The target is keto-hydroxyglutarate-aldolase/keto-deoxy-phosphogluconate aldolase from Cyanophyceae.

Target sequence: MSNVQVSICIDDAHLSQIEQIAQKLQSSGMKVTQTLANIGIINGSISSEQLNHIAQIEGVETVERQQTYQLNPPSSHIQ

Starting antibody Fv, numbered sequentially along each chain: VH: EVQLVESGGGLVQPGGSLRLSCAASGFDLILRAMHWVRQAPGKGLEWVASIFVFRGSTSYADSVKGRFTISADTSKNTAYLQMNSLRAEDTAVYYCARDPKAFALLGGPSYPFLYWGQGTLVTVSS VL: DIQMTQSPSSLSASVGDRVTITCRASQSINIEAAWYQQKPGKAPKLLIYSERLLRSGVPSRFSGSRSGTDFTLTISSLQPEDFATYYCQQSDGGGIYTFGQGTKVEIK

Predicted structure:
């Protein structure tokens, strides 16, 4: 069993339904830790075997693995 | 409905300048990263530039650095590519593209270019 | 810079064939591959991101996999609408993006 940390990006057309989508994600095995409703992001963890399933849920634009990306290099600053 | 519409392409002589526009609708540009990708006739895709609009950070391919400037005007929900000192090898269809929200807001590298415009042709020729 | 070597550059196949396209990164990177399909005269369309996640609406005959720096796109049973050019894409994690040179899939 391998759980990964993910951010679920909700498309703009489904922002008003984000709480319903969060419940659907939970029913699909996602442990939802945070819902950022005003920007349409649901954070949590899920087994890696379920990633393709939740990516197909209506209103889910993308599923982004947090450990697979890197913030800006140290020499890149936003001041 | 997410849409991206490029404009501003055309015929320009070497050494000239041109400004491309990417008008966005169906989302708030400030929440996204925007990208320009070009494709020379009969050739593959080449990433050109990116802007992470909320953070204001930009990046450029080596082939255009110093000559091209990517920018955004959130009040018009439009991204731009200012192209100066144009060369024949800059001839291409220029597409704009958008990444997912999470990477744009966190400033991380976005790997999927989820939505693409139709492209605008730039021809650099005497 | 990260180089993406995509192979083959072209292939001919029949409807129903299994097709495999490989993209090799020149060095290890933190970002997983994306795959795009492009038909003549059209903008590219995202098929697969995060090496194996299908974009909503993409048929399940498309799949992606990774082994080290090798990324693979597979079409399990080629359909008439799948004749197109395919590109892989990666990022270096510092805001630089690289596409493979493309693989044209043609009717045999």

Every structure and binding outcome here is a computed prediction, with no affinity measurement behind it.

## Step 1: VL Y49A and S56I

Problem: What happens when VL takes Y49A in its framework and S56I in CDR-L2?

Solution: Predicted binding is far weaker, so the starting design remains the parent, the design on which the next mutations are made. VL Tyr49 lies against target Thr62 and Val63 and hydrogen-bonds to the Val63 backbone, while VL Ser56 only grazes target Ala55 and Gln56. The mutant cannot be placed reliably. Losing the tyrosine is the likelier cause, though the two mutations are not separated.

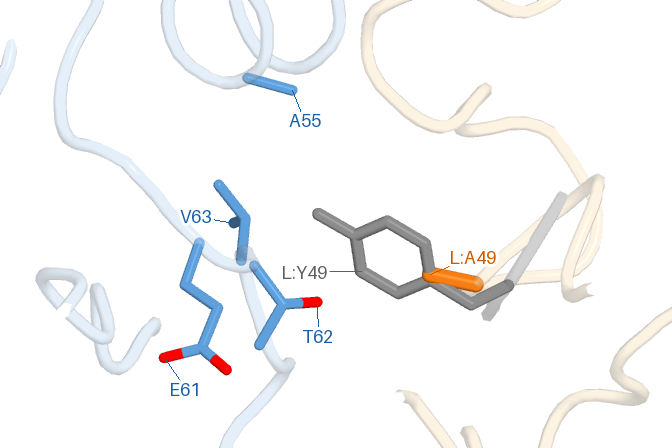
VL Y49A is shown with the old side chain gray, the new one orange, and target Ala55, Glu61, Thr62 and Val63 blue. The close-ups each come from a single predicted structure, whose polar contacts are dashed; only those that persist from model to model count as bonds in the text.

## Step 2: VH S57Y and P100L

Problem: How does VH fare with S57Y in CDR-H2 and P100L in CDR-H3?

Solution: The pair is predicted to be very harmful and is discarded. VH Pro100 rests on target Thr62 and Glu64, whereas VH Ser57 hardly reaches target Asn72 and Ile78. No dependable complex emerges. Proline restricts the backbone, so replacing it may unsettle the loop.

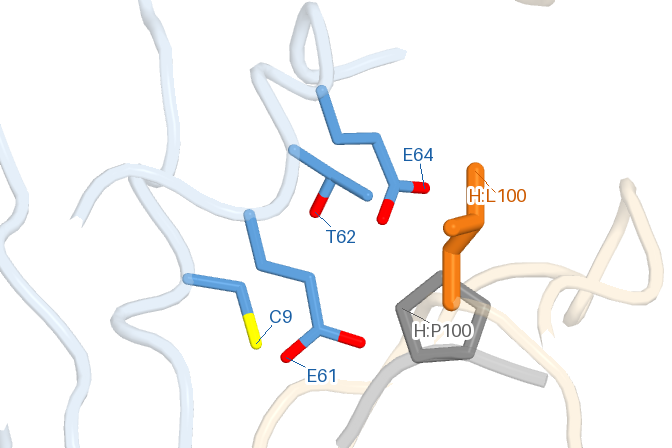
VH P100L appears beside target Cys9, Glu61, Thr62 and Glu64.

## Step 3: VL S91A

Problem: Does removing a hydroxyl from CDR-L3 with VL S91A matter?

Solution: It is predicted to be harmless but brings no gain, and the parent stays. Neither side chain holds a contact with the target. The binder shifts, losing a few interactions, including the salt bridge from VH Arg32 to target Glu61, at no evident cost.

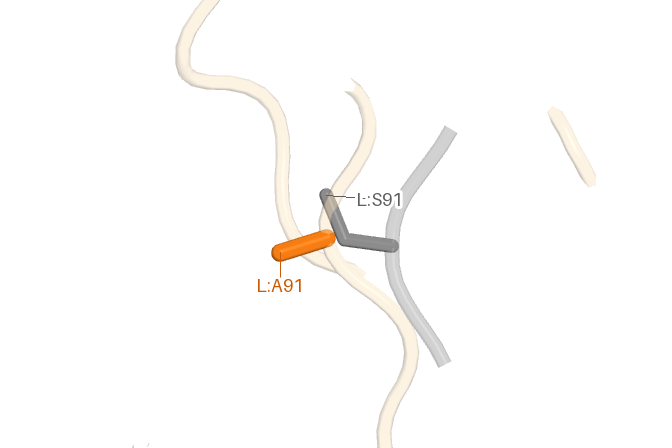
VL S91A is shown with no target residue near enough to draw.

## Step 4: VL R52D

Problem: What does reversing a charge in CDR-L2 with VL R52D do?

Solution: Predicted affinity is higher, and this becomes the parent. VL Arg52 sits close to target Arg65, positive against positive. Aspartate forms a salt bridge there and keeps the backbone hydrogen bond to target Asn52. Target Arg65 also gains a hydrogen bond with the VL Ser50 backbone and gives up its bridge to VL Glu32. Turning repulsion into attraction probably explains the benefit.

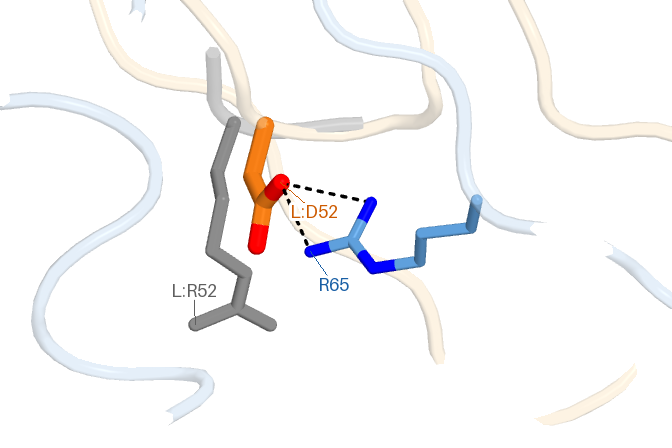
VL R52D is drawn with target Arg65.

## Step 5: VH F103W and VL S50P

Problem: What follows from VH F103W in CDR-H3 together with VL S50P in CDR-L2?

Solution: The design is predicted to bind much worse and is dropped. In the parent, VH Phe103 meets target Glu64 through packing and a backbone hydrogen bond, and the VL Ser50 backbone bonds to target Arg65. The mutant's placement is too uncertain to read. Tryptophan may be too bulky, or proline may distort CDR-L2.

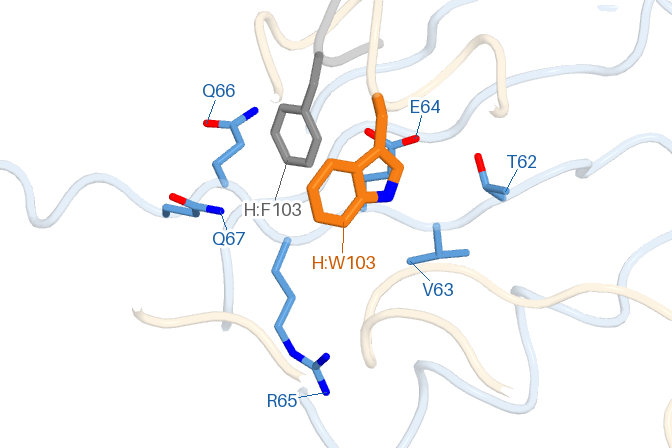
VH F103W is laid onto the parent's pose beside target residues Thr62 through Gln67.

## Step 6: VH K101R and VL I31N

Problem: How do VH K101R in CDR-H3 and VL I31N in CDR-L1 affect the design?

Solution: Predicted binding is about the same, and neither is kept. VH Lys101 touches target Cys9, pairs with Asp12 and bonds to the Ile39 backbone. Arginine keeps none of this, and VL Asn31 only brushes target Arg65 and Gln67. New packing in a shifted pose may compensate: VH Ala102, Phe103 and Tyr115 meet target Ile41, Ser7 and Glu61, respectively.

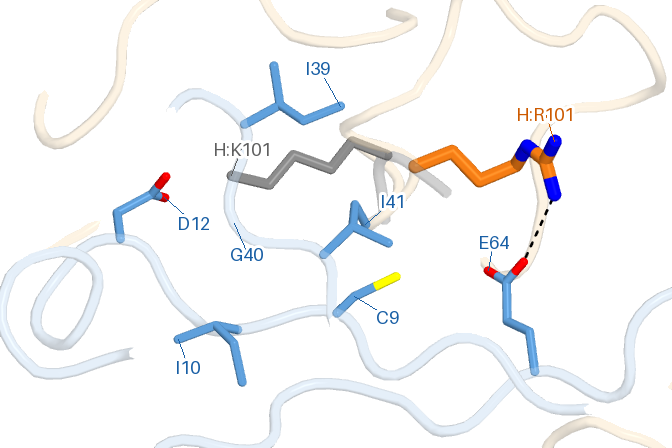
VH K101R is shown with target residues including Cys9, Ile10, Asp12 and Ile39.

## Step 7: VH A102V and VL L54Y

Problem: What comes of enlarging two side chains, through VH A102V in CDR-H3 and VL L54Y in CDR-L2?

Solution: Predicted affinity is far lower, so the parent stands. VH Val102 packs against target Cys9, Ile41 and Glu64, where alanine made little contact. VL Tyr54 meets target Leu51 and Asn52 and bonds backbone to backbone with Val63. However, the backbone hydrogen bonds from VL Leu54 to target Asn52 and Gln56 disappear, as does that from VL Ser50 to target Arg65. Extra packing apparently cannot make up for disturbing this network.

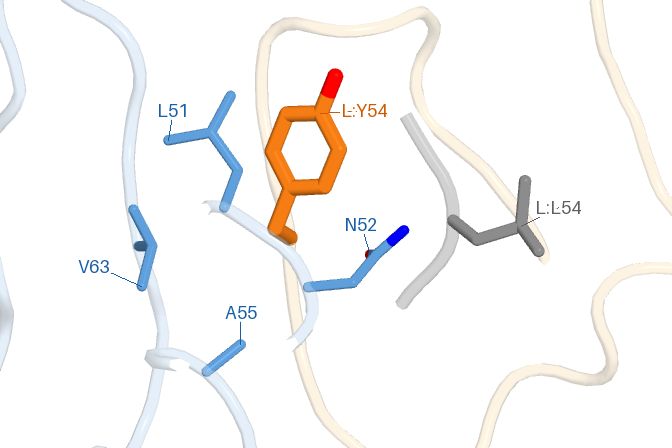
VL L54Y appears near target Leu51, Asn52, Ala55 and Val63, with the parent laid onto the new pose.

## Step 8: VH F27I and R98N

Problem: What is the effect of VH F27I in CDR-H1 with VH R98N in CDR-H3?

Solution: The combination is predicted to be harmful and is set aside. VH Arg98 forms salt bridges with target Asp12 and Glu61, and the shorter, neutral asparagine holds neither. As the binder moves, VH Ile27 and the VH Asp28 backbone engage target Asp12, but these contacts seem a poor substitute for the charge pairing.

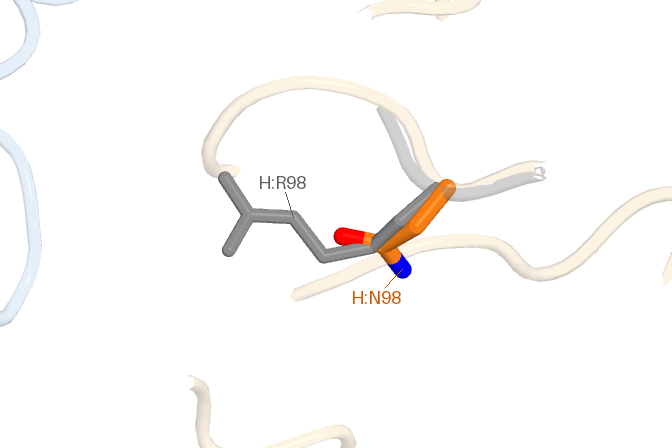
VH R98N is shown with the parent laid onto the new pose and no target residue within drawing range.

## Step 9: VL L53V

Problem: How does CDR-L2 respond to the shorter side chain of VL L53V?

Solution: Predicted binding is weaker, and leucine stays. VL Leu53 nestles against target Leu51 and Val63, while valine merely skims Leu51, Asn52 and Ala55. It is probably too short for this hydrophobic patch, a loss that new contacts from VH Lys65 to target His77 and Gln79 do not offset.

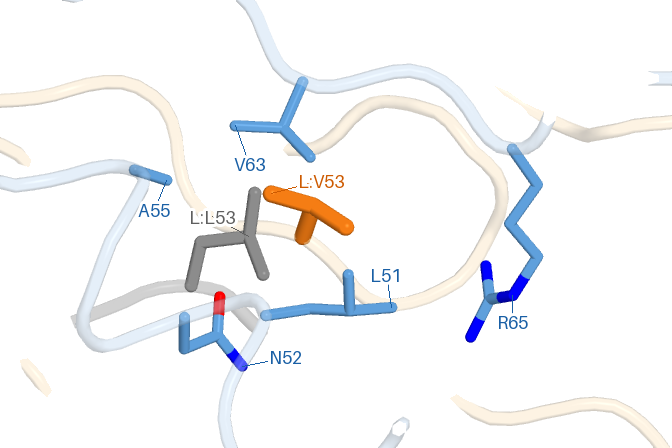
VL L53V is drawn among target Leu51, Asn52, Ala55, Val63 and Arg65.

## Step 10: VL Y49F and S56H

Problem: What if VL takes Y49F in the framework and S56H in CDR-L2?

Solution: This variant is predicted to bind worse and is not kept. VL Phe49 still covers target Thr62 and Val63 but has no hydroxyl to bond with the Val63 backbone. VL His56 makes only glancing contact with target Gln56, and the pose changes. The missing hydrogen bond is a plausible cause, although histidine may contribute.

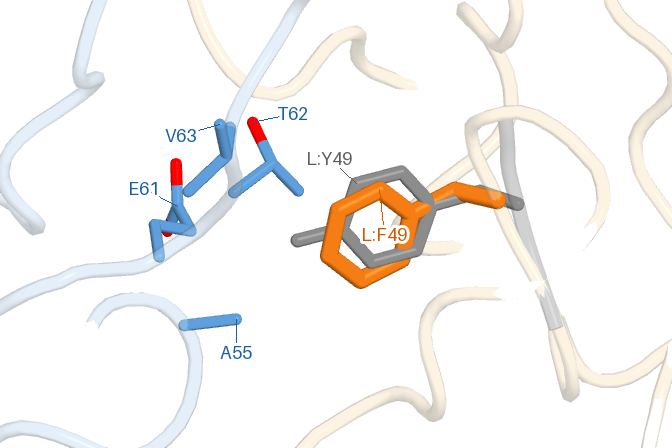
VL Y49F appears with target Ala55, Glu61, Thr62 and Val63.

## Step 11: VL L53F

Problem: How does an aromatic ring fare in CDR-L2, as VL L53F?

Solution: Predicted affinity is lower, leaving the parent in place. Phenylalanine retains target Leu51 and Val63 and reaches Arg65. But VL Asp52 and Leu54 lose their backbone hydrogen bonds to target Asn52, and VL Glu32 ends up near the like-charged target Glu64. The ring seems to push its neighbours out of position.

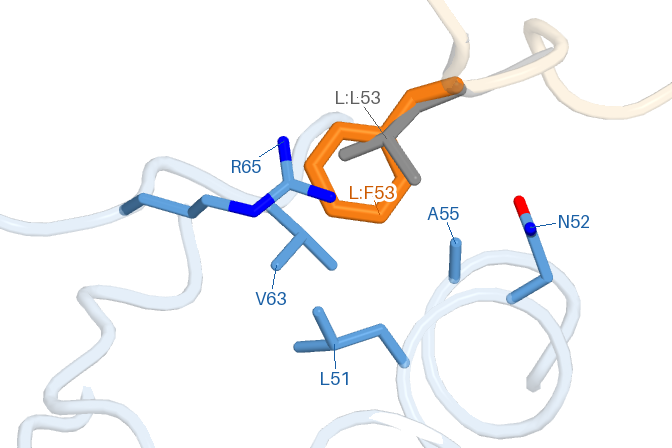
VL L53F is shown near target Leu51, Asn52, Val63 and Arg65, with the parent laid onto the new pose.

## Step 12: VH P109L and VL S56W

Problem: What results from pairing VH P109L in CDR-H3 with VL S56W in CDR-L2?

Solution: The pair is predicted to be helpful, and both enter the parent. Where serine scarcely met the target, VL Trp56 lies against target Gln56 and Glu58 and hydrogen-bonds to the Gln56 backbone. Tryptophan offers both a broad surface and a hydrogen-bond donor, which may suit this loop. VH position 109 has no stable target contact before or after, but the pose moves, so an indirect contribution is possible.

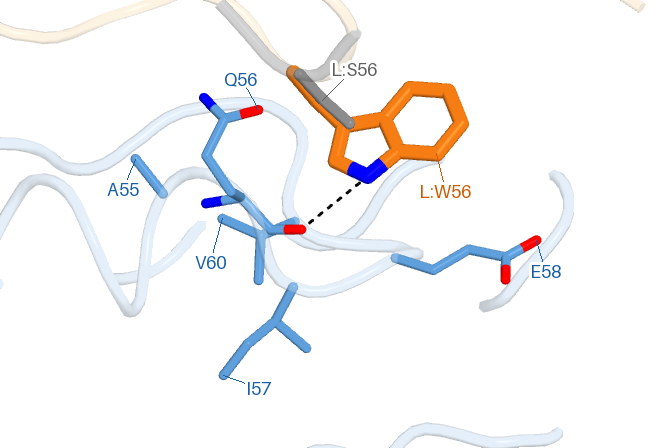
VL S56W appears by target Ala55, Gln56, Ile57, Glu58 and Val60, with the parent laid onto the new pose.

## Step 13: VH F103Y and VL L53I

Problem: What do two conservative mutations, VH F103Y in CDR-H3 and VL L53I in CDR-L2, do together?

Solution: Predicted binding is stronger, and both are carried forward. VH Tyr103 gives up phenylalanine's contact with target Glu64, and VL Ile53 keeps target Val63 but loses Leu51. Meanwhile the binder resettles, bringing VH Ala102 against target Glu64 and VL Leu54 against target Asn52. The overall fit may be better, but the contacts do not clearly explain the gain or single out either mutation.

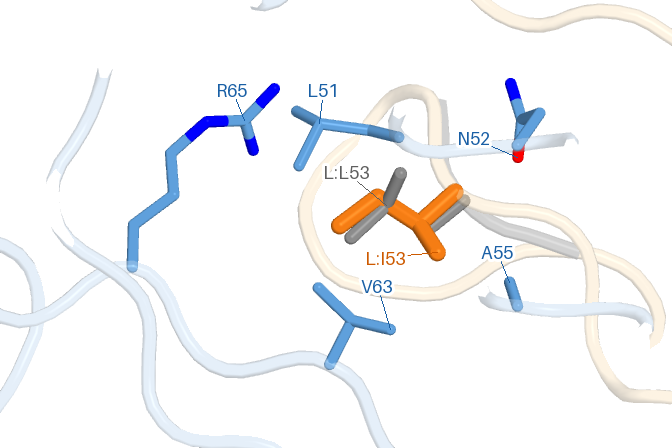
VL L53I is drawn with target Leu51, Asn52, Ala55, Val63 and Arg65.

## Step 14: VH K101R and A104E

Problem: How does CDR-H3 take VH K101R when it comes with VH A104E?

Solution: The design is predicted to bind worse, so the parent is retained. VH Arg101 preserves lysine's salt bridge to target Asp12 and its bond to the Ile10 backbone, but loses Ile39 and Glu61. VH Ala102 and Leu105 also lose packing as the pose changes. VH Glu104, like alanine, finds no steady partner. Since arginine was tolerated in step 6, the added negative charge or the different parent may matter.

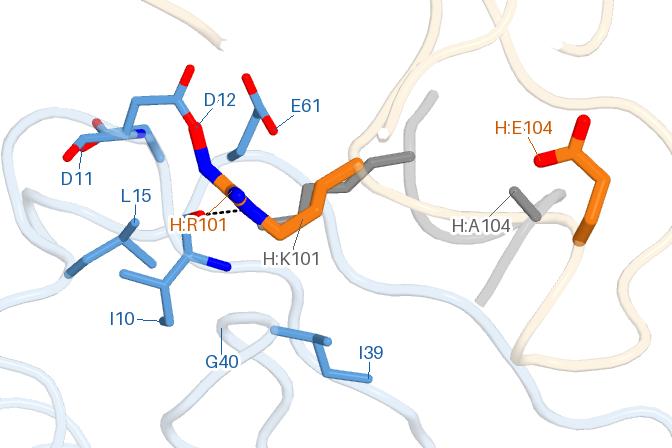
VH K101R and A104E are shown with target residues including Ile10, Asp12, Ile39 and Glu61.

## Step 15: VH R55K and VL D52N

Problem: What happens with VH R55K in CDR-H2 and VL D52N in CDR-L2?

Solution: Predicted affinity is lower, and both are dropped. VH position 55 has no lasting target contact in either form. VL Asn52 keeps the backbone bond to the target's own Asn52, but offers target Arg65 only a hydrogen bond in place of a salt bridge. Together with step 4, this suggests that the negative charge itself is valuable.

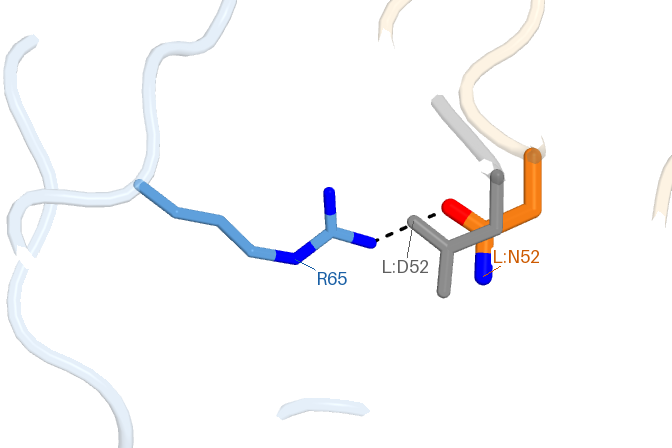
VL D52N appears beside target Arg65.

## Step 16: VH P100T and G107L

Problem: How do VH P100T and G107L, both in CDR-H3, compare with the parent?

Solution: They are predicted to be harmful together and are not adopted. VH Thr100 trades proline's packing on target Thr62 for hydrogen bonds to Thr62 and Glu64, while VH position 107 stays unengaged. In the altered pose VH Arg32 pairs with target Glu61, but VH Lys101, VH Ala102 and VL Leu54 each lose a contact. Replacing proline and glycine may reshape the loop at a cost the new bonds cannot repay.

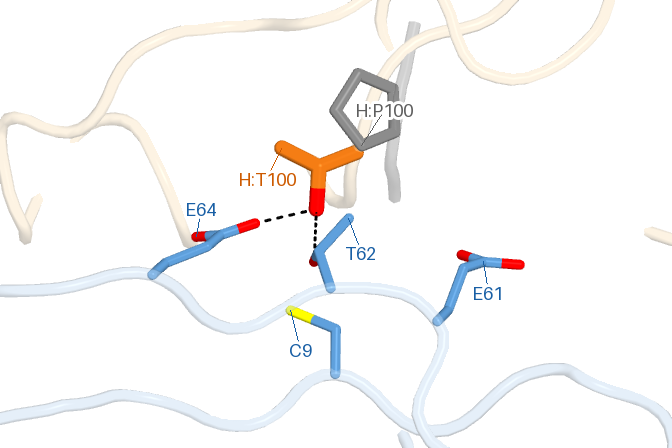
VH P100T is drawn with target Cys9, Glu61, Thr62 and Glu64.

## Step 17: VL N30D

Problem: Does adding a negative charge to CDR-L1 with VL N30D change anything?

Solution: Predicted binding is essentially unchanged, and the parent stays. The binder shifts, but neither residue steadily engages the target, so the charge presumably has little to attract or repel.

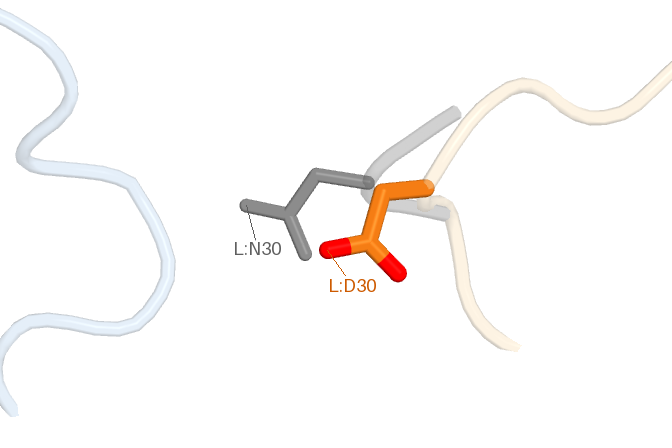
VL N30D is shown without target residues, none being close enough.

## Step 18: VH A33W and VL S91A

Problem: What is the outcome of VH A33W in CDR-H1 alongside VL S91A in CDR-L3?

Solution: Predicted binding is much weaker, and the pair is discarded. Neither position holds the target before or after. Yet VH Lys101 loses hydrogen bonds to target Ile10 and Glu61, and VH Ala102 leaves target Glu64, even as VH Arg98 and VL Tyr49 gain contacts. Because S91A alone was tolerated in an earlier parent, the likelier cause is tryptophan crowding CDR-H3.

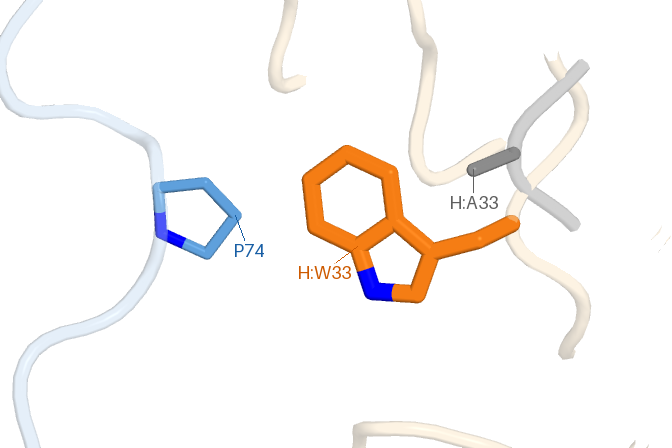
VH A33W appears with target Pro74.

## The resulting design

The best design comes from step 13 and is predicted to bind far better than the start. It carries VH F103Y and P109L with VL R52D, L53I and S56W.

Final sequence: VH: EVQLVESGGGLVQPGGSLRLSCAASGFDLILRAMHWVRQAPGKGLEWVASIFVFRGSTSYADSVKGRFTISADTSKNTAYLQMNSLRAEDTAVYYCARDPKAYALLGGLSYPFLYWGQGTLVTVSS VL: DIQMTQSPSSLSASVGDRVTITCRASQSINIEAAWYQQKPGKAPKLLIYSEDILRWGVPSRFSGSRSGTDFTLTISSLQPEDFATYYCQQSDGGGIYTFGQGTKVEIK

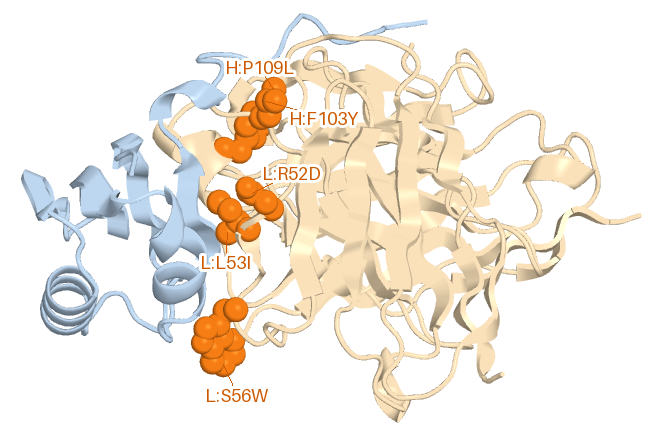
The whole final complex shows the target in pale blue and the binder in pale orange, with side chains that differ from the start as orange spheres.

## What this target wants

On VH, the predictions favor positive side chains facing the target's acidic residues: Arg32 and Lys101 pair with target Asp12, and Arg98 with target Glu61. Around them, they favor keeping VH Pro100 against target Thr62, a small VH Ala102 against target Cys9 and Glu64, and hydrophobic VH Leu105 and Leu106 by target Ile41.

On VL, they favor Tyr49 with its hydroxyl for the target Val63 backbone, a negative charge at position 52 for target Arg65, leucine or isoleucine at 53 for target Val63, and tryptophan at 56 along target Gln56 to Glu58. The backbone hydrogen bonds from CDR-L2 to target Asn52 and Gln56 appear worth protecting.

The predictions disfavor neutralizing VH Arg98 or VL Asp52, shrinking or enlarging VL position 53, and adding bulk that displaces existing hydrogen bonds, as may happen at VH 33 and VL 54. The lessons at VL 52 and 53 are the firmest, because single mutations support them; the rest are inferred from paired mutations and modelled contacts.